Student: The target is acyl carrier protein MmaB from Mycobacterium marinum: MADPVRQRILLAVCDVLYIDETDLIDGDATDLRDLGLDSVRFVLLMKRLGVDRESELPSRLAENLSIEGWVSELSQSELESPT

The starting nanobody, numbered sequentially along its chain, is: QLQLVETGGGLVKPGGSLRLSCVVSGFSISVHAMAWVRQAPGKELEWVSTIDGITGNTYYEDSVRGRFTISTDNAKNTLYLQMSSLKPEDTAVYYCARDDSFDPADLDALDPWGQGTQVTVSS

Predicted starting complex, target first:
């Protein structure tokens, strides 16, 4: 099933980290730090995903630096209906 | 609002040590790159050191490598700079800043900034 939140996260991650989906060796559980995530790239991803850098959400996203972790945190309507 | 407050500066003799602190409120330092920069009298801003909150990596300008140590205490949301073997050329106002671009050559991207703490190294 298509998941628009997952797709948006995947596209942002691939664009910012200069990777494609085949680089996700552990699928959605892949630790994005193994693919070059650092704090600059993290901030760029927050901007791409519409996440306020001064909110509580960045700290929660940082607790699981993977697509599946970010899908879990962001599926609560933040990306499906951008405001 | 966003606030960075530097403390720990002062007058110290050459060869001495100081520990600077930067207490941050309004955002979590644990997910950002945080930097120390300095400005000597009549000089341009100079990048000193950066710590990356996501990776834990630390970076230093060549003239301070081996003498200065950047660190954080994420529970206190506080950034530190331990300075040792201080020299007169280390005399400057020291600022902490958030550096979401992490480019030592591009200090214009630093936001927000602290108000600075004076370090004077003199006989």
């Amino acid at each position: 099933m298509a998941d628009p939140v997952r797709q948006r996260i995947l596209l942002a991650v691939c664009d910012v980290l200069y990777i494609d989906e085949t680089d996700l060796i552990d699928g959605d559980a892949t630790d994005l730090r193994d693919l070059g995530l650092d704090s600059v790239r993290f901030v760029l991803l927050m901007k791409r995903l519409g996440v306020d850098r001064e909110s509580e959400l960045p700290s929660r996203l940082a607790e699981n630096l993977s697509i599946e972790g970010w899908v879990s945190e962001l599926s609560q309507s933040e990306l499906e209906s951008p405001t | 609002q966003l606030q960075l407050v530097e403390t720990g500066g002062g007058l110290v003799k050459p060869g001495g040590s100081l520990r600077l602190s930067c207490v941050v409120s309004g955002f979590s330092i644990s997910v950002h790159a945080m930097a120390w920069v300095r400005q000597a009298p009549g000089k341009e801003l100079e990048w000193v050191s950066t710590i990356d909150g996501i990776t834990g990596n630390t970076y230093y300008e060549d003239s301070v490598r081996g003498r200065f140590t950047i660190s954080t205490d994420n529970a206190k949301n506080t950034l530190y700079l331990q300075m040792s073997s201080l020299k007169p050329e280390d005399t400057a106002v020291y600022y902490c800043a958030r550096d979401d671009s992490f480019d030592p050559a591009d200090l214009d991207a630093l936001d927000p900034w602290g108000q600075g703490t004076q370090v004077t190294v003199s006989s």

Every structure and binding outcome here comes from computation rather than measurement.

The first design is D100I. The binder's D100, in CDR3, rests on target V43 and forms a salt bridge with R53. Quick sanity check: gain, loss, or wash?

Tutor: A large predicted loss. No reliable binding pose emerges, perhaps because isoleucine cannot pair with the charge on R53.

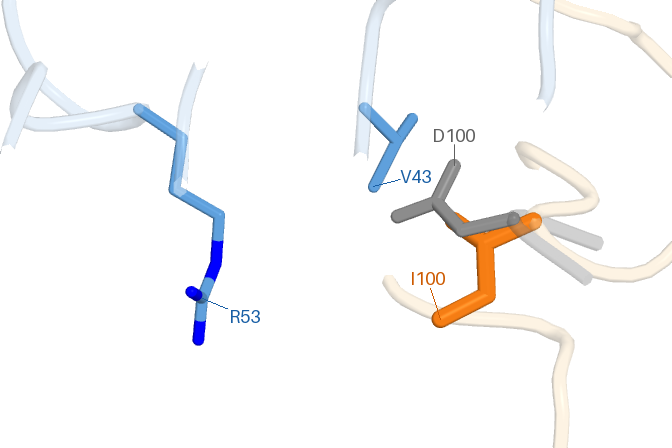
D100I beside target V43 and R53, with the old side chain gray, the new one orange and target residues blue. Dashes in these pictures mark polar contacts in a single prediction; some don't hold up in repeat predictions, and the text doesn't count them.

Student: In CDR2, D52 hydrogen-bonds to target S39 near the like-charged D38. In CDR3, R98 pairs with target E54 near the like-charged R53. Would D52S plus R98K be a gain or a loss?

Tutor: A heavy loss is predicted, with no convincing placement of the binder. Those polar bonds may outweigh any repulsion, but the swaps' effects can't be separated.

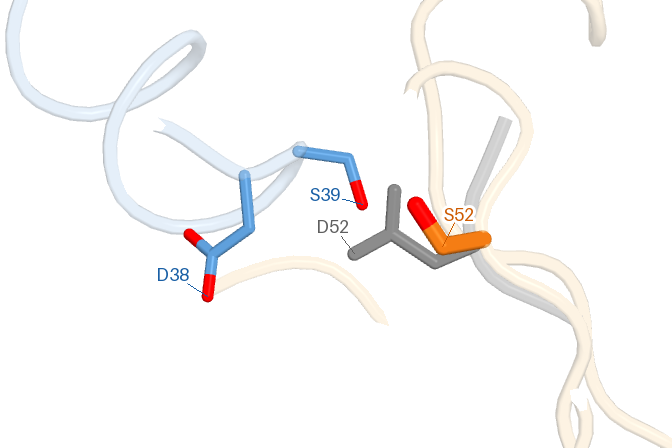
D52S with target D38 and S39, the variant overlaid on the parent's pose.

Student: V31 in CDR1 sits against target F42 and P58. True or false: with V31H, the design binds less well than the parent.

Tutor: True, as modelled. Histidine keeps both contacts and also reaches target S59 and A62, but this greasy patch probably suits valine better than a larger, polar ring.

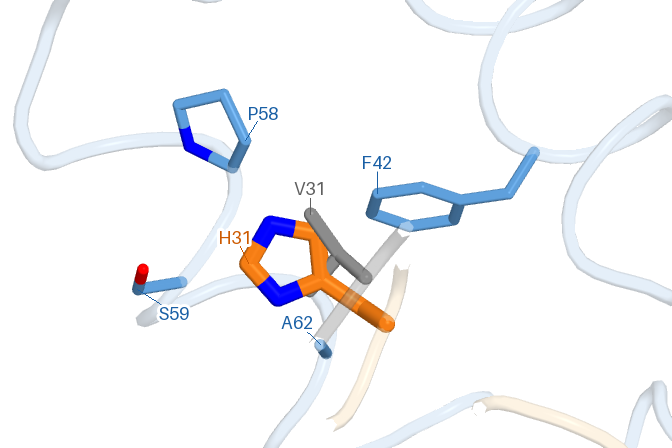
V31H among target F42, P58, S59 and A62.

Student: G26 in CDR1 only grazes target E54. Is binding gained or reduced with G26L?

Tutor: Reduced, in the prediction. Leucine also just grazes E54, while binder L2 comes off E54 and binder H32 comes off target R53. The loop may need glycine's backbone freedom.

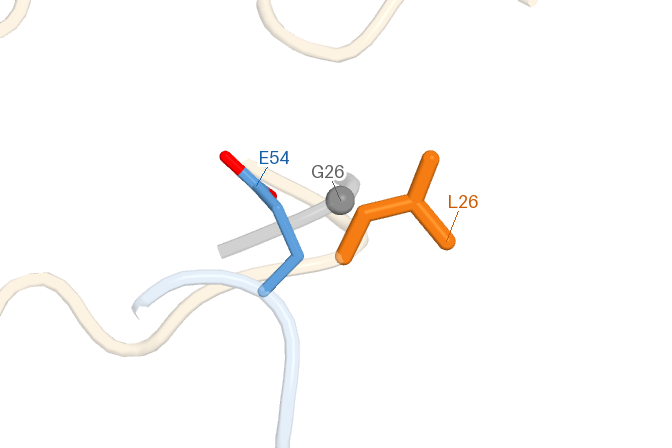
G26L near target E54.

Student: Binder D52 bonds to target S39, and S101 in CDR3 brushes target V40. If we make D52K and S101E, do we lose affinity?

Tutor: Yes, predicted affinity falls sharply, and the pose becomes uncertain. Losing the S39 bonds would fit both designs that replace D52, though neither isolates it.

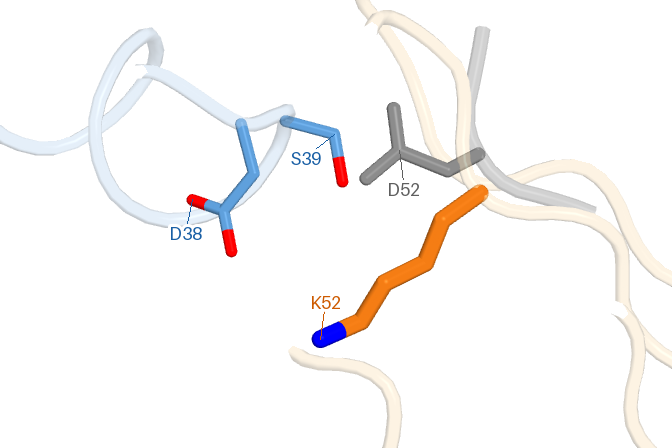
D52K beside target D38 and S39.

Student: H32 in CDR1 leans on target R53. Which direction does affinity move with H32Y?

Tutor: Downward, by the computation. Tyrosine meets target V43, and its backbone bonds to S39. Binder V31 trades target P58 for A62, and binder R98 loses its bridge to E54, suggesting that the larger ring shifts the fit.

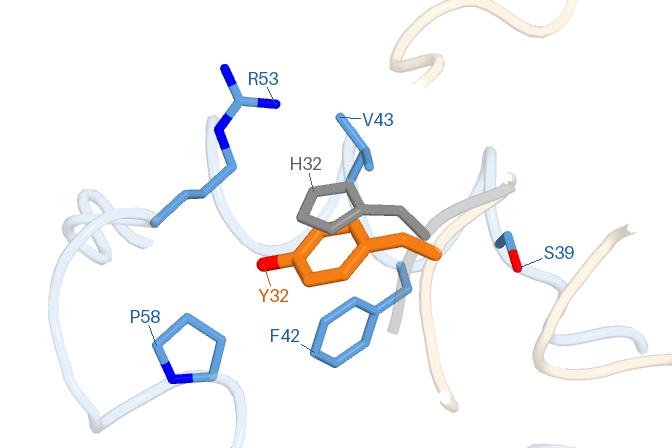
H32Y with target S39, F42, V43, R53 and P58.

Student: In CDR1, F27 skims target R53 and S28 skims target S59. F27V with S28R: gain, loss, or wash?

Tutor: A large computed loss, leaving no dependable pose. Such faint contacts don't explain it, although F27 might support the loop's shape.

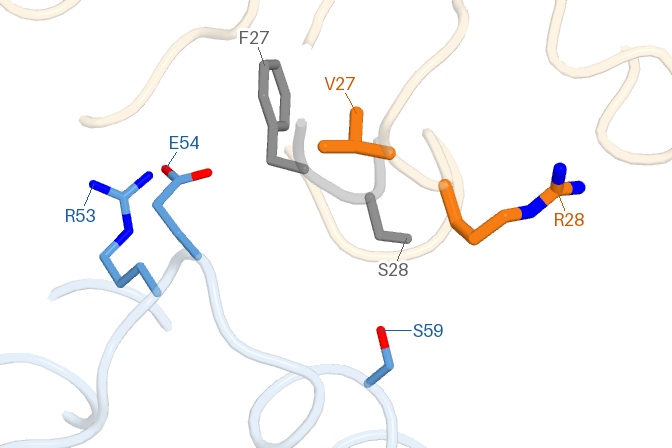
F27V and S28R near target R53, E54 and S59.

Student: Binder R98 bridges to target E54 but lies close to the positive R53. Would R98T be a gain or a loss?

Tutor: A predicted loss. Threonine hardly reaches R53 and gives up the bridge, which seems worth more than relief from repulsion.

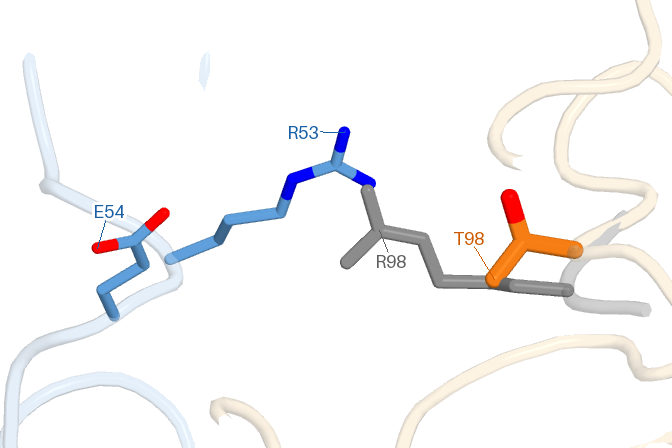
R98T beside target R53 and E54.

Student: The parent is still the starting design. In CDR1, S28 skims target S59, and S30 has no lasting contact. True or false: S28K with S30D weakens binding.

Tutor: False; it is predicted to bind better, and both swaps enter the parent. D30 hydrogen-bonds to S59, while K28 lightly touches target E56 and S59. Binder F27 now rests on target E54, and V31 gains a backbone hydrogen bond to target S39. The pair may seat CDR1 better, but neither swap earns the credit alone.

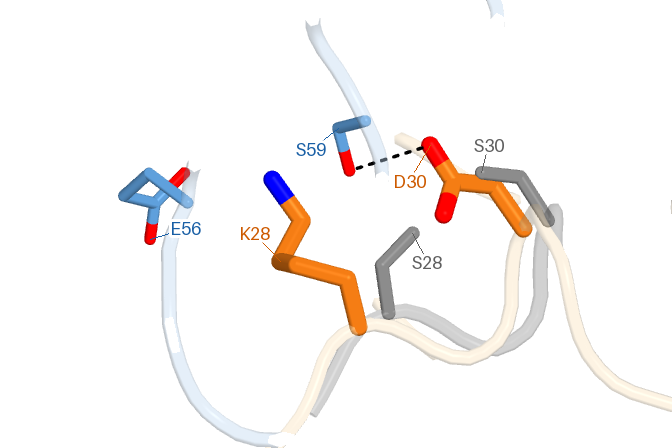
S28K and S30D with target E56 and S59.

Student: F102 in CDR3 makes glancing contact with target V40. Is binding gained or reduced with F102L?

Tutor: Gained, in the model, so L102 joins the parent. Leucine settles against target D38 and V40, although binder D100 leaves V43. Its smaller, flexible side chain probably fits this surface better than a flat ring.

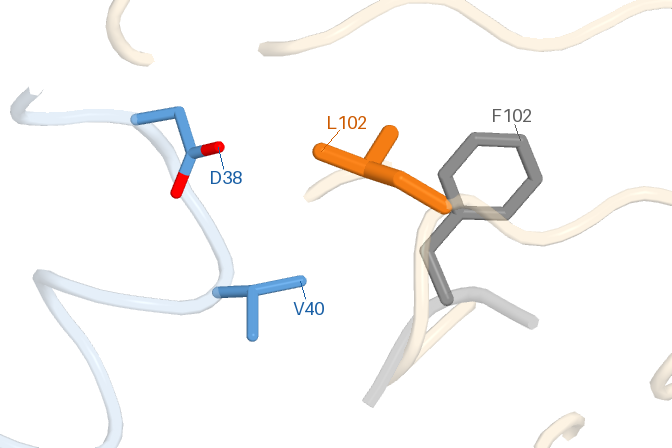
F102L beside target D38 and V40.

Student: A33 in CDR1 brushes target S39, and L102 now covers D38 and V40. If we make A33I and L102I, do we lose affinity?

Tutor: Yes, expected affinity falls steeply. I33 presses on S39 and V40, I102 keeps only V40, and binder V31 loses its backbone bond to S39. Crowding at 33 and altered branching at 102 could both contribute.

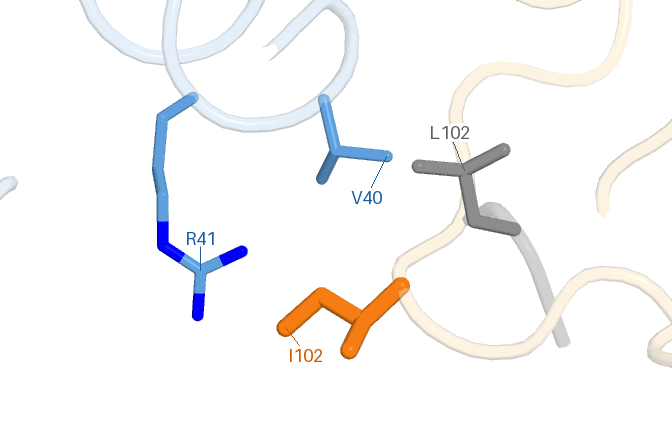
L102I with target V40 and R41, the parent overlaid on the new pose.

Student: N57 in CDR2 has no persistent contact with the target. Which direction does affinity move with N57R?

Tutor: Nowhere much; predicted affinity stays about the same. Arginine doesn't engage the target either, which is probably why. The parent keeps N57.

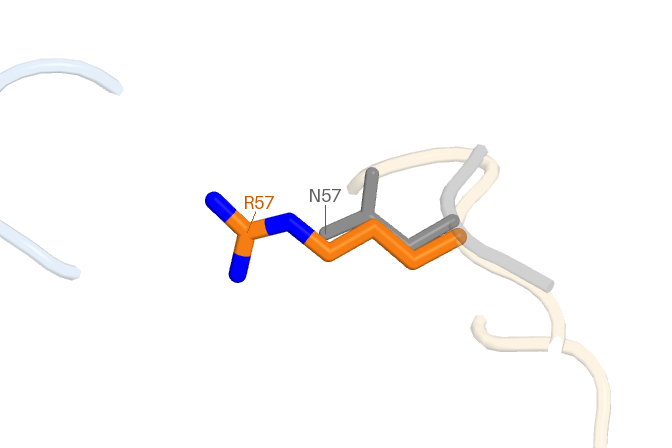
N57R, with no target residue close enough to draw.

Student: Back to binder A33, at the edge of target S39. A33V alone: gain, loss, or wash?

Tutor: A large modelled loss. Valine only grazes target S39 and V40, and binder L102 slips off D38. Together with the design containing A33I, this suggests little room for a branched side chain.

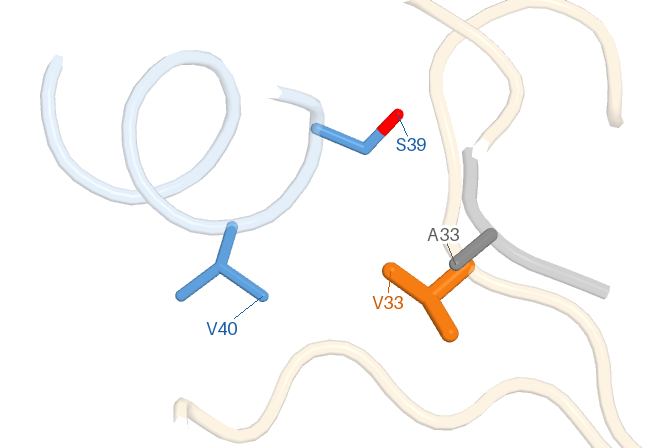
A33V near target S39 and V40.

Student: Binder D30 bonds to target S59, and the backbone of G53 in CDR2 bonds to target S39. Would D30N plus G53N be a gain or a loss?

Tutor: A loss, as computed. N30 scarcely meets S59, and N53 holds no stable contact. Binder V31 and I54 lose their backbone bonds to S39, and I54 leaves target L65. Replacing glycine may distort CDR2, but the missing S59 bond could matter too.

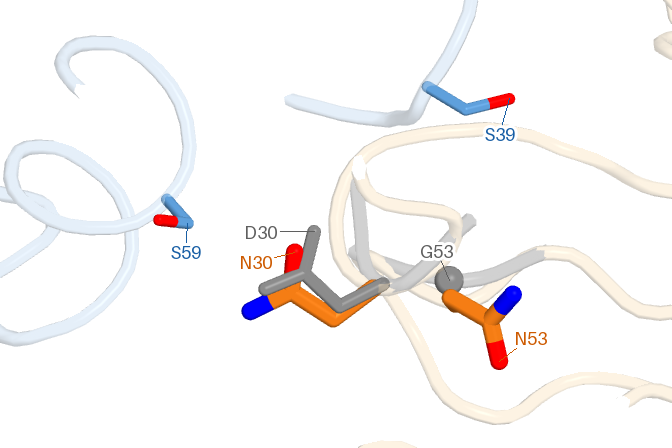
D30N and G53N with target S39 and S59.

Student: I54 in CDR2 nestles among target R33, L37, D38, S39, F42 and L65, with a backbone bond to S39. Binder L102 lies on D38 and V40. True or false: I54L with L102Y binds less well than the parent.

Tutor: True, and by a wide predicted margin. L54 loses R33 but keeps the rest, and Y102 retains only V40. Both sites may be sensitive to shape, though their shares are unknown.

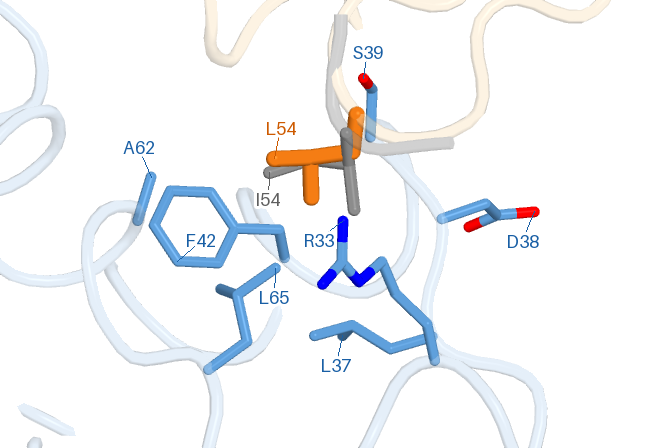
I54L among target R33, L37, D38, S39, F42, A62 and L65.

Student: T55 in CDR2 touches target D38, and binder D100 still pairs with target R53. Is binding gained or reduced with T55V and D100I?

Tutor: Greatly reduced, the prediction says. V55 keeps D38 and adds target R33, while I100 just brushes V40. The lost salt bridge is the likelier cause, since D100I alone also fares badly in the starting design.

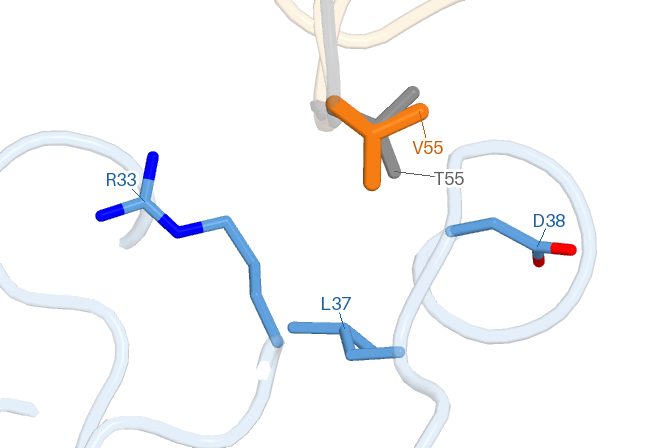
T55V beside target R33, L37 and D38.

Student: Binder H32 leans on target R53, and L102 on target D38 and V40. If we make H32D and L102F, do we lose affinity?

Tutor: Yes, computed affinity drops a long way, even though D32 forms a salt bridge with R53 and binder R98 now lies against R53 too. F102 meets target S39 and V40 but misses D38. Undoing the helpful leucine swap probably costs something, and H32D's own effect is unresolved.

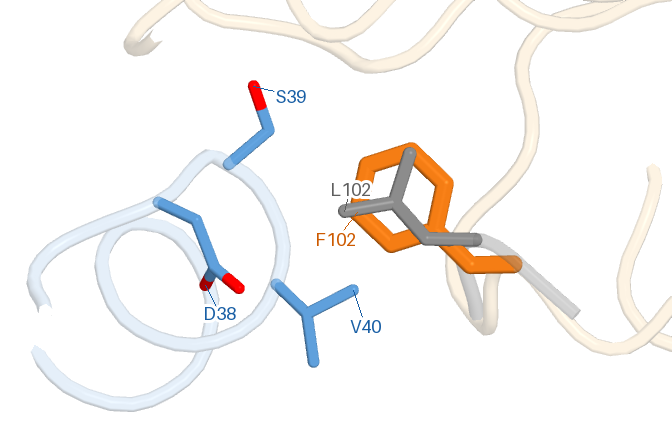
L102F with target D38, S39 and V40.

Student: Which design comes out best overall?

Tutor: The one carrying S28K, S30D and F102L: QLQLVETGGGLVKPGGSLRLSCVVSGFKIDVHAMAWVRQAPGKELEWVSTIDGITGNTYYEDSVRGRFTISTDNAKNTLYLQMSSLKPEDTAVYYCARDDSLDPADLDALDPWGQGTQVTVSS

It is predicted to bind far better than the start, with a confidently modelled interface. In that final structure, binder K28 forms a salt bridge with target E56.

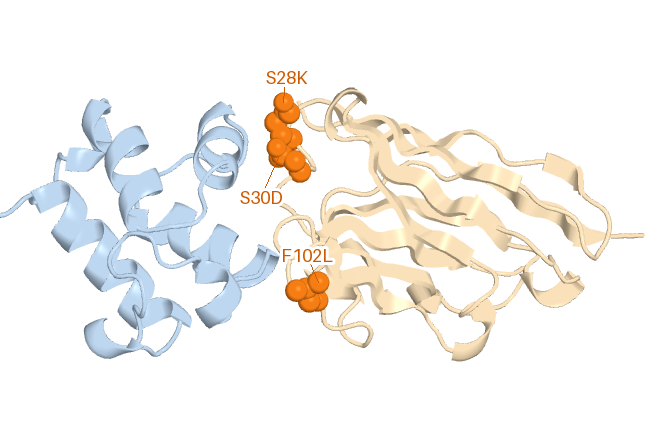
The whole final complex, with the target pale blue, the binder pale orange and the side chains changed by S28K, S30D and F102L as orange spheres.

Student: So what does this target want from a binder?

Tutor: The predictions favor hydrogen bonds around target S39, from binder D52 and the backbones of V31, G53 and I54. Beside them, they favor aliphatic side chains of particular shapes: V31 on target F42 and P58, I54 in the patch around L37, F42 and L65, and L102 on D38 and V40. Farther out, they favor matched polar partners: binder D100 with target R53, R98 with E54, and, introduced together, K28 with E56 and D30 with S59.

They disfavor added bulk at binder positions 26 and 33, and possibly 53, as well as histidine at 31, tyrosine at 32, aromatic rings at 102, and giving up the salt bridges at 98 and 100. Extra contacts alone don't ensure a predicted gain; the favored design adds them while keeping the S39 bonds and the salt bridges intact.